How do you grip a surface on which oily side chains lie among amides and carboxylates? Covering hydrocarbon releases water, but covering a polar group carries a cost unless it finds a new partner. That is the problem posed by the bacterial toxin HigB-2, and our binder is a nanobody.

Here is the target: MKSVFVESTIFEKYRDEYLSDEEYRLFQAELMLNPKLGDVIQGTGGLRKIRVASKGKGKRGGSRIIYYFLDEKRRFYLLTIYGKNEMSDLNANQRKQLMAFMEAWRNEQS

And here is the starting nanobody: QVQLVETGGGLVQPGGSLRLSCTASGFSSSDSAMTWYRQAPGKQRELVAVIASLIGLTNYTDSVRGRFTISRDNTKNMVYLQMNSLKPEDTAVYYCNVVGNDSWGQGTQVTVSS

Predicted structure:
Amino acid sequence: MKSVFVESTIFEKYRDEYLSDEEYRLFQAELMLNPKLGDVIQGTGGLRKIRVASKGKGKRGGSRIIYYFLDEKRRFYLLTIYGKNEMSDLNANQRKQLMAFMEAWRNEQS
Amino acid sequence: QVQLVETGGGLVQPGGSLRLSCTASGFSSSDSAMTWYRQAPGKQRELVAVIASLIGLTNYTDSVRGRFTISRDNTKNMVYLQMNSLKPEDTAVYYCNVVGNDSWGQGTQVTVSS
């Protein structure tokens, strides 16, 4: 059984700023065991937000990751990562694109 | 009305590379994701790649992952498919599209043969 993590360019750009390699590996392992651990963000078609420990901080003081889990392929889309006091919300056009992106892929996974 | 023009196909040897281009007009490109599909003779059209450029997210069918790269030039309203390490099974007519659009362009033929 194999899980795949796909990083957005936003997540890829900022990951090392918030997570060590070991913290990232532990986060990936945690998600593989419980893919729906993050809280669903209402009105987004299934995006989830999860708090992760980072750089010596506990989960409450660490970073947040927005992700989507495509259950049919056990694929995680890691969309953005940000700190406790940072807002990294998707605007309306970004949400439309994400919904279109996921719709295209769901329809092909029939 | 959406208009789609695919270019860049051709005949290449296995292991070769091609770069496909797509011009899409008649819609607001910022509002949807862009796709590449392909259709081999006797087969159904299949999704190859999708890009949501405003969020920097791409995805690929498993058979092309690591070999193909979808990209977009928002300033030129162009979508590209860089195809590397081509294999005979990549032989098909390639089509770009916009998610939600039911019309197709002419496509561009890619033939991988020794």
């Amino acid at each position: 059984m194999k899980s795949v993590f796909v990083e957005s360019t936003i997540f890829e750009k900022y990951r090392d700023e918030y997570l060590s390699d070991e913290e990232y590996r532990l986060f990936q392992a945690e998600l593989m065991l419980n893919p729906k651990l993050g809280d669903v963000i209402q009105g987004t078609g299934g995006l989830r937000k999860i708090r992760v420990a980072s750089k010596g901080k506990g989960k409450r003081g660490g970073s947040r990751i927005i992700y989507y889990f495509l259950d049919e392929k056990r694929r995680f889309y890691l969309l953005t990562i940000y700190g406790k006091n940072e807002m990294s919300d998707l605007n309306a056009n970004q949400r439309k694109q994400l919904m279109a992106f996921m719709e295209a892929w769901r329809n092909e996974q029939s | 009305q959406v208009q789609l023009v695919e270019t860049g196909g051709g005949l290449v040897q296995p292991g070769g590379s091609l770069r496909l281009s797509c011009t899409a007009s008649g819609f607001s490109s910022s509002d949807s994701a862009m796709t590449w599909y392909r259709q081999a003779p006797g087969k159904q059209r299949e999704l190859v790649a999708v890009i949501a450029s405003l969020i920097g997210l791409t995805n690929y069918t498993d058979s092309v992952r690591g070999r193909f790269t979808i990209s977009r030039d928002n300033t030129k309203n162009m979508v590209y498919l860089q195809m590397n390490s081509l294999k005979p099974e990549d032989t098909a007519v390639y089509y770009c599209n916009v998610v939600g659009n039911d019309s197709w362009g002419q496509g561009t033929q890619v033939t991988v043969s020794s």

Numbering runs sequentially along each chain, with no antibody scheme. All the structures and outcomes you will see are model predictions, untested by experiment.

At the outset, the nanobody's CDR2 loop lies against the target's helical residues Gln94, Gln97, Leu98, Phe101 and Trp105, with CDR1, CDR3 and the framework helping alongside. Each design alters the best nanobody so far, the parent sequence, and is compared with it.

We begin in CDR1 with p.Asp31Asn, and predicted affinity is unchanged. Acid and amide alike only graze the target's Asn93, Lys96 and Gln97. Elsewhere, a salt bridge from the binder's Asp62 to the target's Arg75 disappears without evident cost.

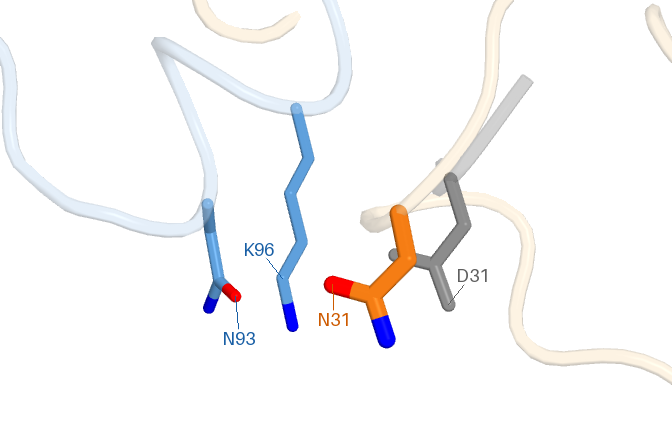
The p.Asp31Asn change near Asn93 and Lys96, with the old side chain gray, the new one orange and target residues blue. Dashes in these pictures mark polar contacts in a single prediction; a bond that most other predictions lack is treated as absent in the text.

With p.Ala33Val, also in CDR1, predicted affinity stays about level. Valine keeps alanine's contacts with the target's Ala100 and Phe101 and reaches Gln97 too, so there is room for it, but no clear reward.

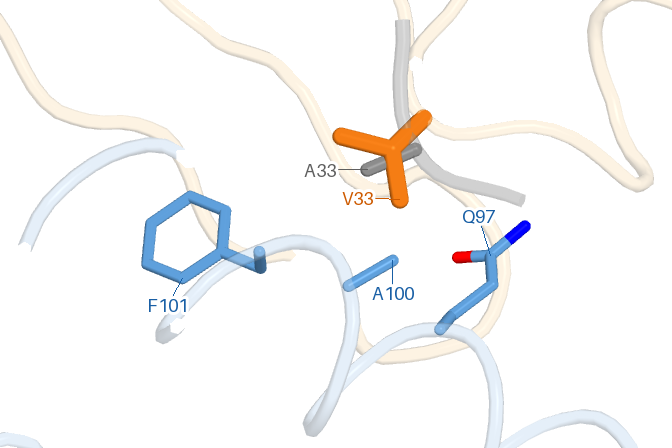
The p.Ala33Val change beside the target's Gln97, Ala100 and Phe101.

Moving to CDR2, p.Ser53Thr is predicted to bind about as tightly as the parent sequence. The hydrogen bond to the target's Gln97 runs through the backbone, which either residue can supply.

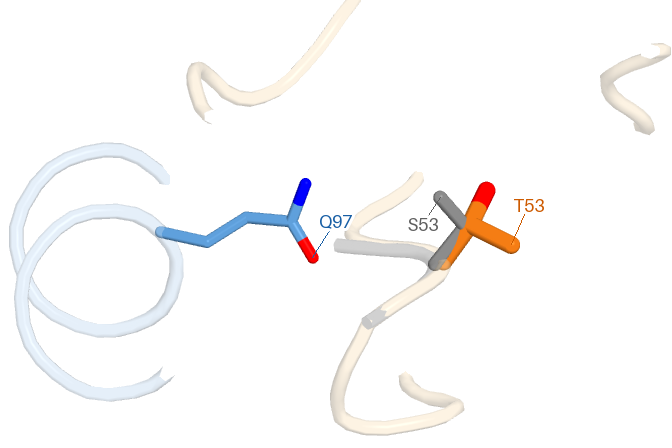
The p.Ser53Thr change with the target's Gln97.

The pair p.Asp31Tyr/p.Asn59Tyr makes no real difference to predicted affinity. Tyr31 settles against the target's Asn93. In CDR2, Tyr59 still touches the target's Phe101 and Trp105 but gives up asparagine's hydrogen bond to Tyr77, so gains and losses may cancel.

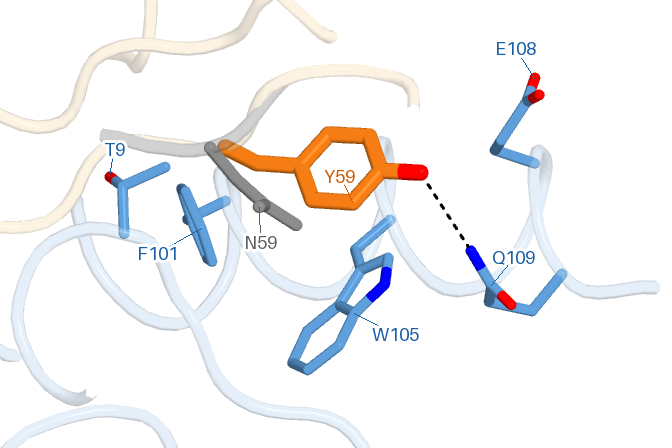
The p.Asn59Tyr change, old binder overlaid on the new pose, with the target's Thr9, Phe101, Trp105, Glu108 and Gln109.

For p.Val50Phe/p.Leu54Thr, both in CDR2, predicted affinity is lower. Val50 sat against the target's Phe101 and Trp105, and Leu54 against Asn93 and Gln97; now no reliable binding arrangement emerges. The ring may crowd its neighbors, or threonine may be too polar, but we cannot separate the two.

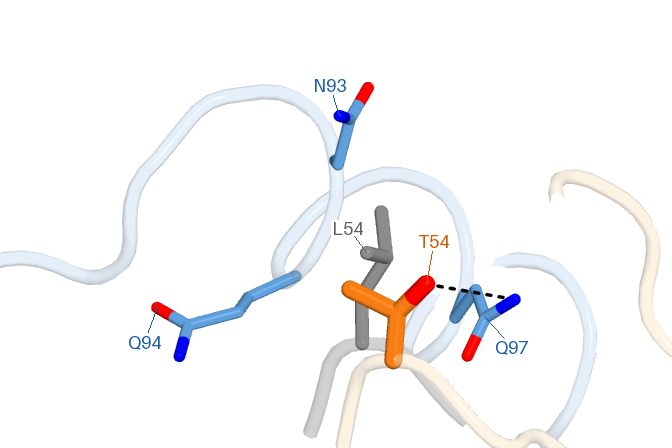
The p.Leu54Thr change near the target's Asn93, Gln94 and Gln97.

Next, p.Ala33Val/p.Ile55Phe is predicted to bind more tightly. In CDR2, Ile55 touched the target's Gln94 and Leu98, whereas Phe55 reaches a largely hydrophobic pocket formed by Ile66, Thr80, Tyr82, Met87 and Leu98. The pose shifts, bringing the binder's Leu54 onto the target's Gln94 and Leu98 and giving Ser53 a further hydrogen bond to Gln97.

Since Val33 alone was neutral, the ring is the likelier source of the gain, although the changes could cooperate. Both enter the parent sequence.

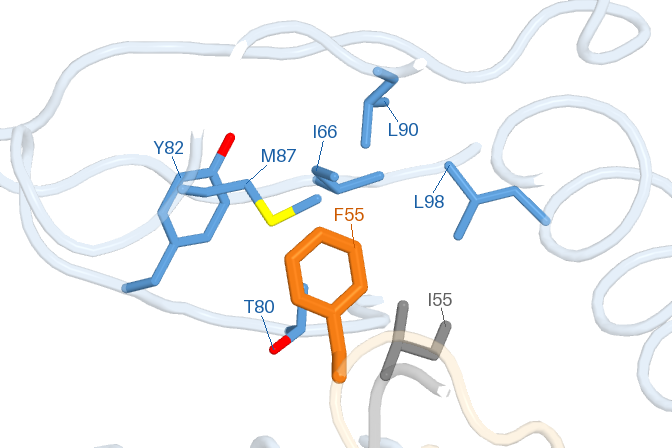
The p.Ile55Phe change, old binder overlaid on the new pose, among the target's Ile66, Thr80, Tyr82, Met87, Leu90 and Leu98.

With p.Leu57Arg in CDR2, predicted affinity is much lower. Leucine rested on the target's Phe101, and with arginine the complex cannot be placed with confidence. Plausibly, a long, charged side chain is costly to bury on this nonpolar patch.

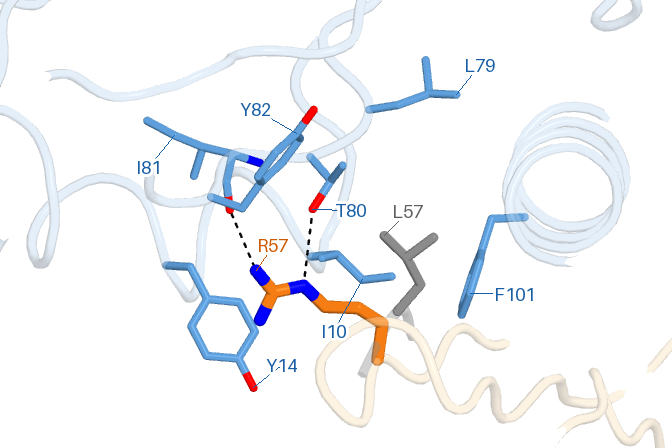
The p.Leu57Arg change with the target's Ile10, Tyr14, Leu79, Thr80, Ile81, Tyr82 and Phe101.

The design p.Ser53Thr/p.Phe55Leu is predicted to bind more weakly. Thr53 loses serine's hydrogen bonds to the target's Gln97. Leu55 touches Gln94 and Leu98, as isoleucine did, and leaves the rest of the pocket behind. From this design alone, either change could be responsible.

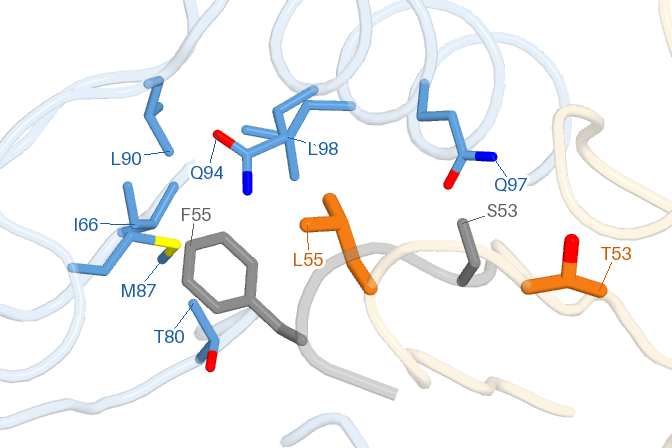
The p.Ser53Thr/p.Phe55Leu changes with the target's Ile66, Thr80, Met87, Leu90, Gln94, Gln97 and Leu98.

Take p.Phe55Thr, and predicted affinity is far lower. The ring's pocket contacts give way to a complex with no dependable pose. Threonine is small and polar, so it presumably can neither fill that space nor suit its lining.

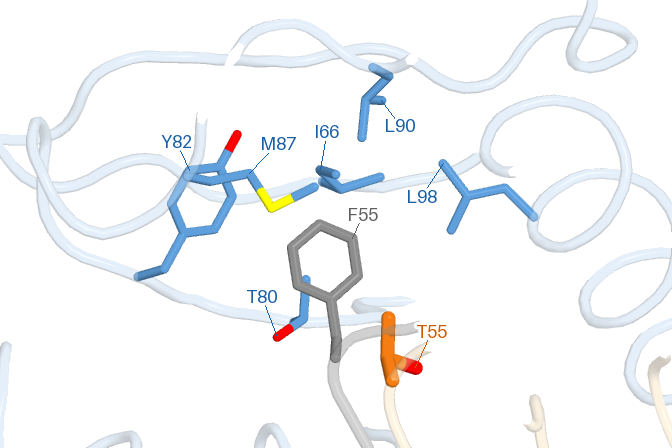
The p.Phe55Thr variant overlaid on the earlier pose, with the target's Ile66, Thr80, Tyr82, Met87, Leu90 and Leu98.

Now p.Ser53Thr returns by itself, and predicted affinity is higher. The contacts do not explain this, since threonine only brushes the target's Gln97 where serine hydrogen-bonded to it. Still, the result points to Leu55 as the liability in the earlier pair, and shows that a once-neutral change can matter in a new background. Thr53 joins the parent sequence.

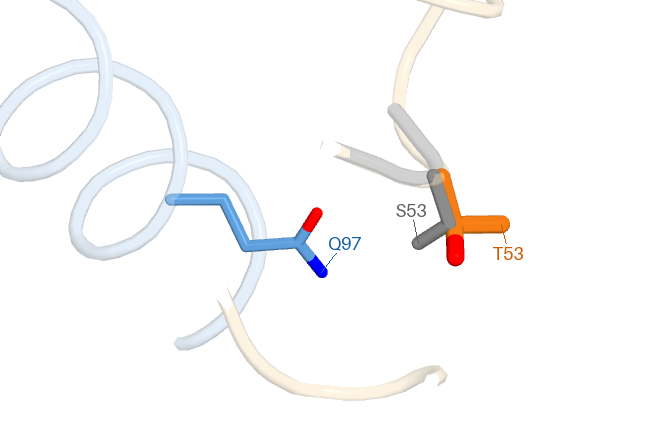
The p.Ser53Thr change next to the target's Gln97.

We also revisit p.Asp31Asn, which is now predicted to bind more weakly. In this parent sequence, Asp31 has a backbone hydrogen bond to the target's Asn93, while Asn31 merely skims Asn93 and Gln97. That bond was absent at the start, which may be why the same change cost nothing then.

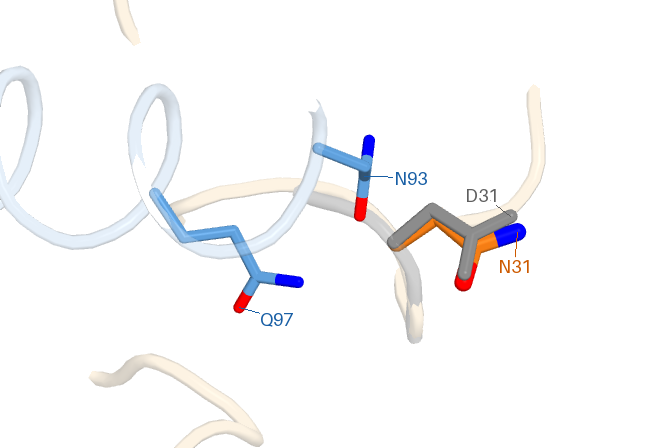
The p.Asp31Asn change beside the target's Asn93 and Gln97.

For p.Leu54Val, predicted affinity is higher. Valine keeps the contacts with the target's Gln94 and Leu98 and the backbone hydrogen bond to Gln97, against which it now also nestles. It gives up the target's Leu90, which the binder's Phe55 picks up, suggesting that the shorter neighbor lets the ring seat more fully. We carry Val54 forward.

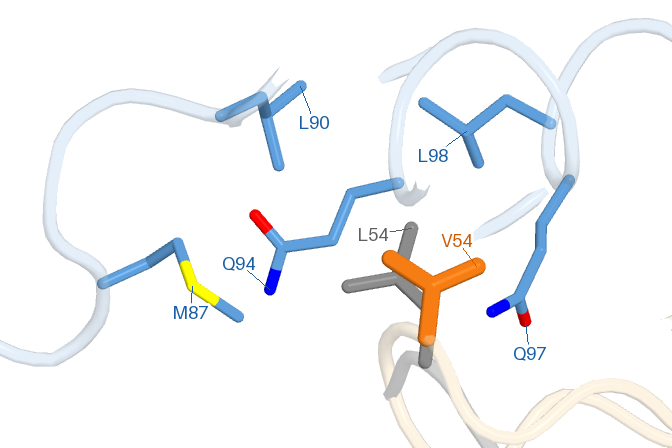
The p.Leu54Val change among the target's Met87, Leu90, Gln94, Gln97 and Leu98.

Back in CDR1, p.Ser30Val leaves predicted affinity about the same. Both residues sit at the fringe, scarcely reaching the target's Gln97, so the added hydrocarbon has little to cover.

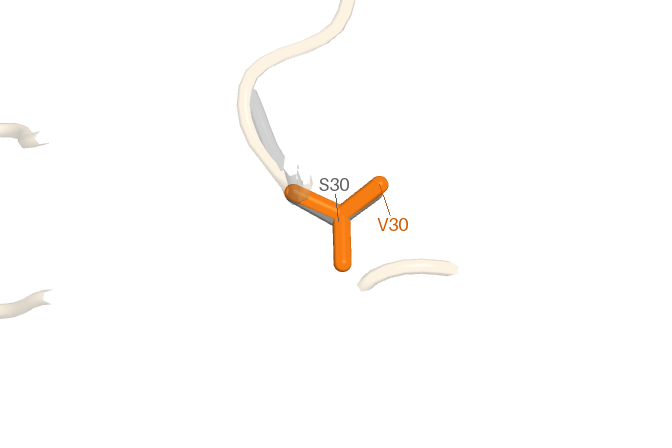
The p.Ser30Val change, with no target residue near enough to draw.

The combination p.Thr53Ile/p.Leu57Pro is predicted to bind far more weakly. In the parent sequence, Thr53 has a backbone hydrogen bond to the target's Gln97, and Leu57 covers Ile10 and Phe101; the variant has no convincing pose. Proline could both distort the loop and uncover that patch, but isoleucine may share the blame.

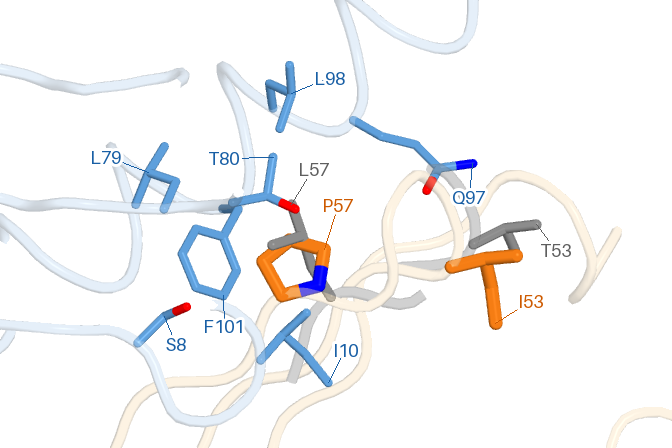
The p.Thr53Ile/p.Leu57Pro changes with the target's Ser8, Ile10, Leu79, Thr80, Gln97, Leu98 and Phe101.

With p.Thr53Asn, predicted affinity holds steady. The backbone hydrogen bond to the target's Gln97 survives, so threonine is not the only small polar option here.

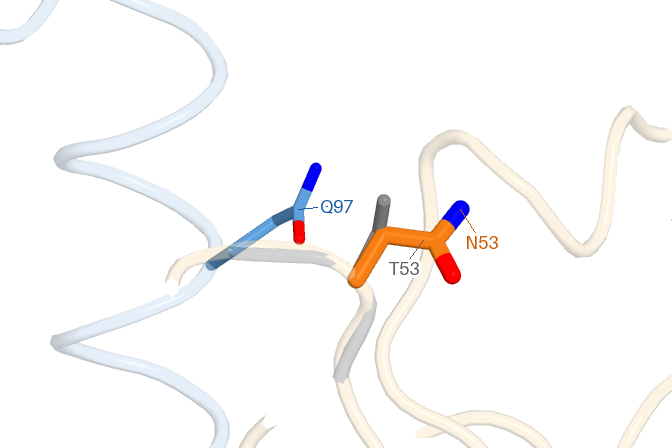
The p.Thr53Asn change with the target's Gln97.

Within CDR2, p.Gly56Ser has no appreciable effect on predicted affinity. Serine, like glycine, hardly meets the target's Ile10, and the loop apparently accepts a small side chain here.

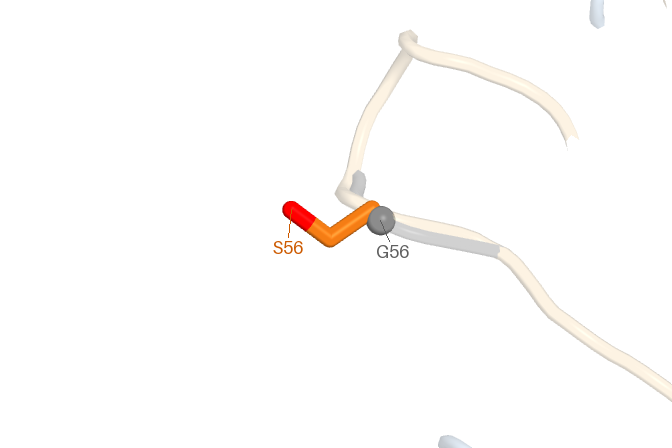
The p.Gly56Ser change, with no target residue close enough to show.

Further along that loop, p.Thr58Arg/p.Asn59Gln is predicted to bind about as well as the parent sequence. Arg58 keeps the backbone hydrogen bond to the target's Thr9 but loses threonine's additional one. Gln59 drops asparagine's bond to the Thr9 backbone, stays on Trp105 and adds Phe101. The new packing may offset the lost bonds.

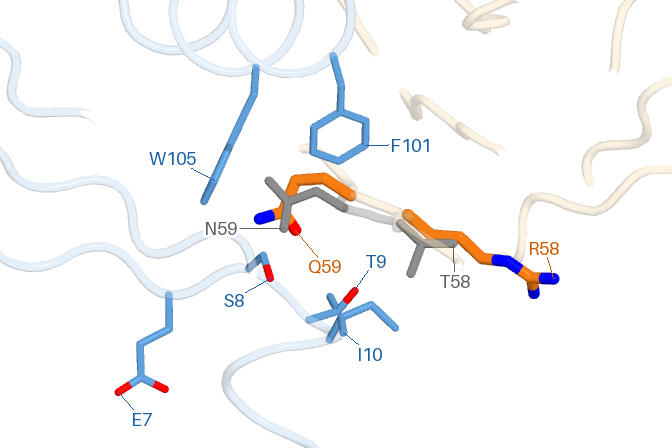
The p.Thr58Arg/p.Asn59Gln changes with the target's Glu7, Ser8, Thr9, Ile10, Phe101 and Trp105.

For p.Val33Asp/p.Thr58Glu, predicted affinity is much lower. Asp33 hydrogen-bonds to the backbone of the target's Phe101, but loses Ala100 and places a charge on a largely nonpolar surface. Glu58 forfeits the hydrogen bonds to the target's Thr9, and the salt bridge from the binder's Arg65 to the target's Glu12 also goes. Either carboxylate, or both, could account for the drop.

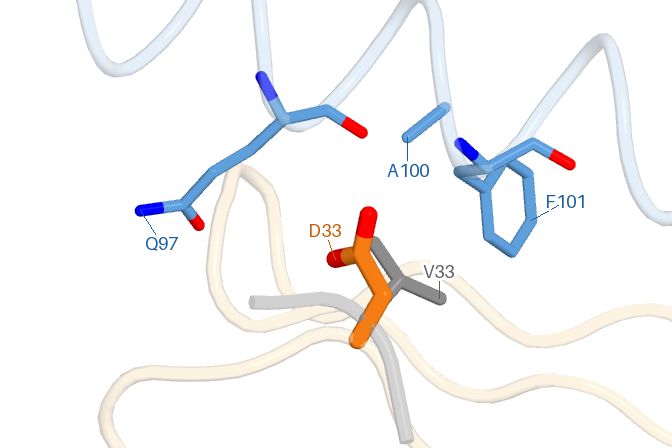
The p.Val33Asp change against the target's Gln97, Ala100 and Phe101.

With p.Ser30Lys/p.Thr53Asn, predicted affinity is essentially unchanged. Lys30 remains at the edge, hardly reaching the target's Gln97, while Asn53 preserves the backbone hydrogen bond to it.

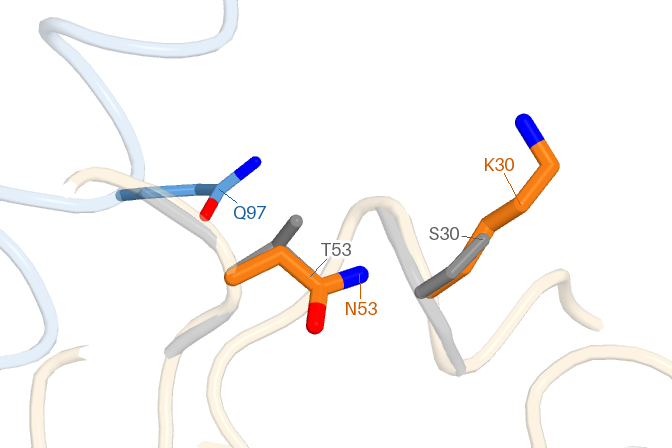
The p.Ser30Lys/p.Thr53Asn changes near the target's Gln97.

The best design overall is therefore p.Ala33Val/p.Ser53Thr/p.Leu54Val/p.Ile55Phe. It has a confidently modelled interface and is predicted to bind far more tightly than the starting nanobody.

Its sequence is: QVQLVETGGGLVQPGGSLRLSCTASGFSSSDSVMTWYRQAPGKQRELVAVIATVFGLTNYTDSVRGRFTISRDNTKNMVYLQMNSLKPEDTAVYYCNVVGNDSWGQGTQVTVSS

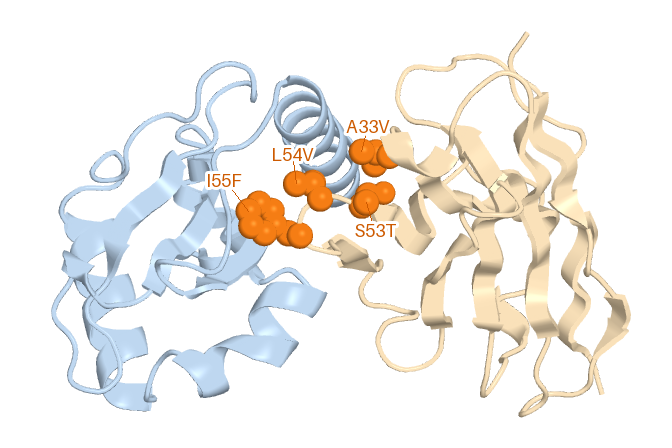
The final complex, target pale blue and binder pale orange, with side chains that differ from the start as orange spheres.

So what does HigB-2 want from a binder? The predictions favor, above all, a large hydrophobic ring at binder position 55, where phenylalanine fills the target pocket of Ile66, Thr80, Tyr82, Met87, Leu90 and Leu98. Beside it, they favor compact valine at 54 and threonine or asparagine at 53, both with backbone hydrogen bonds to the target's Gln97. The target's Phe101 is covered by the binder's aliphatic Val33, Val50 and Leu57.

Around this core, the favored design keeps the binder's Asp31 near the target's Asn93, Thr58 and Asn59 bonded to the target's Thr9, and the framework's Thr61 and Arg65 paired with the target's Glu108 and Glu12. Binder positions 30 and 56 accept the changes tried.

The predictions argue against shrinking the ring at 55, putting arginine at 57, or replacing Asp31 with asparagine in the shifted pose. They also disfavor three pairs whose members were never separated: phenylalanine at 50 with threonine at 54, isoleucine at 53 with proline at 57, and acids at 33 and 58.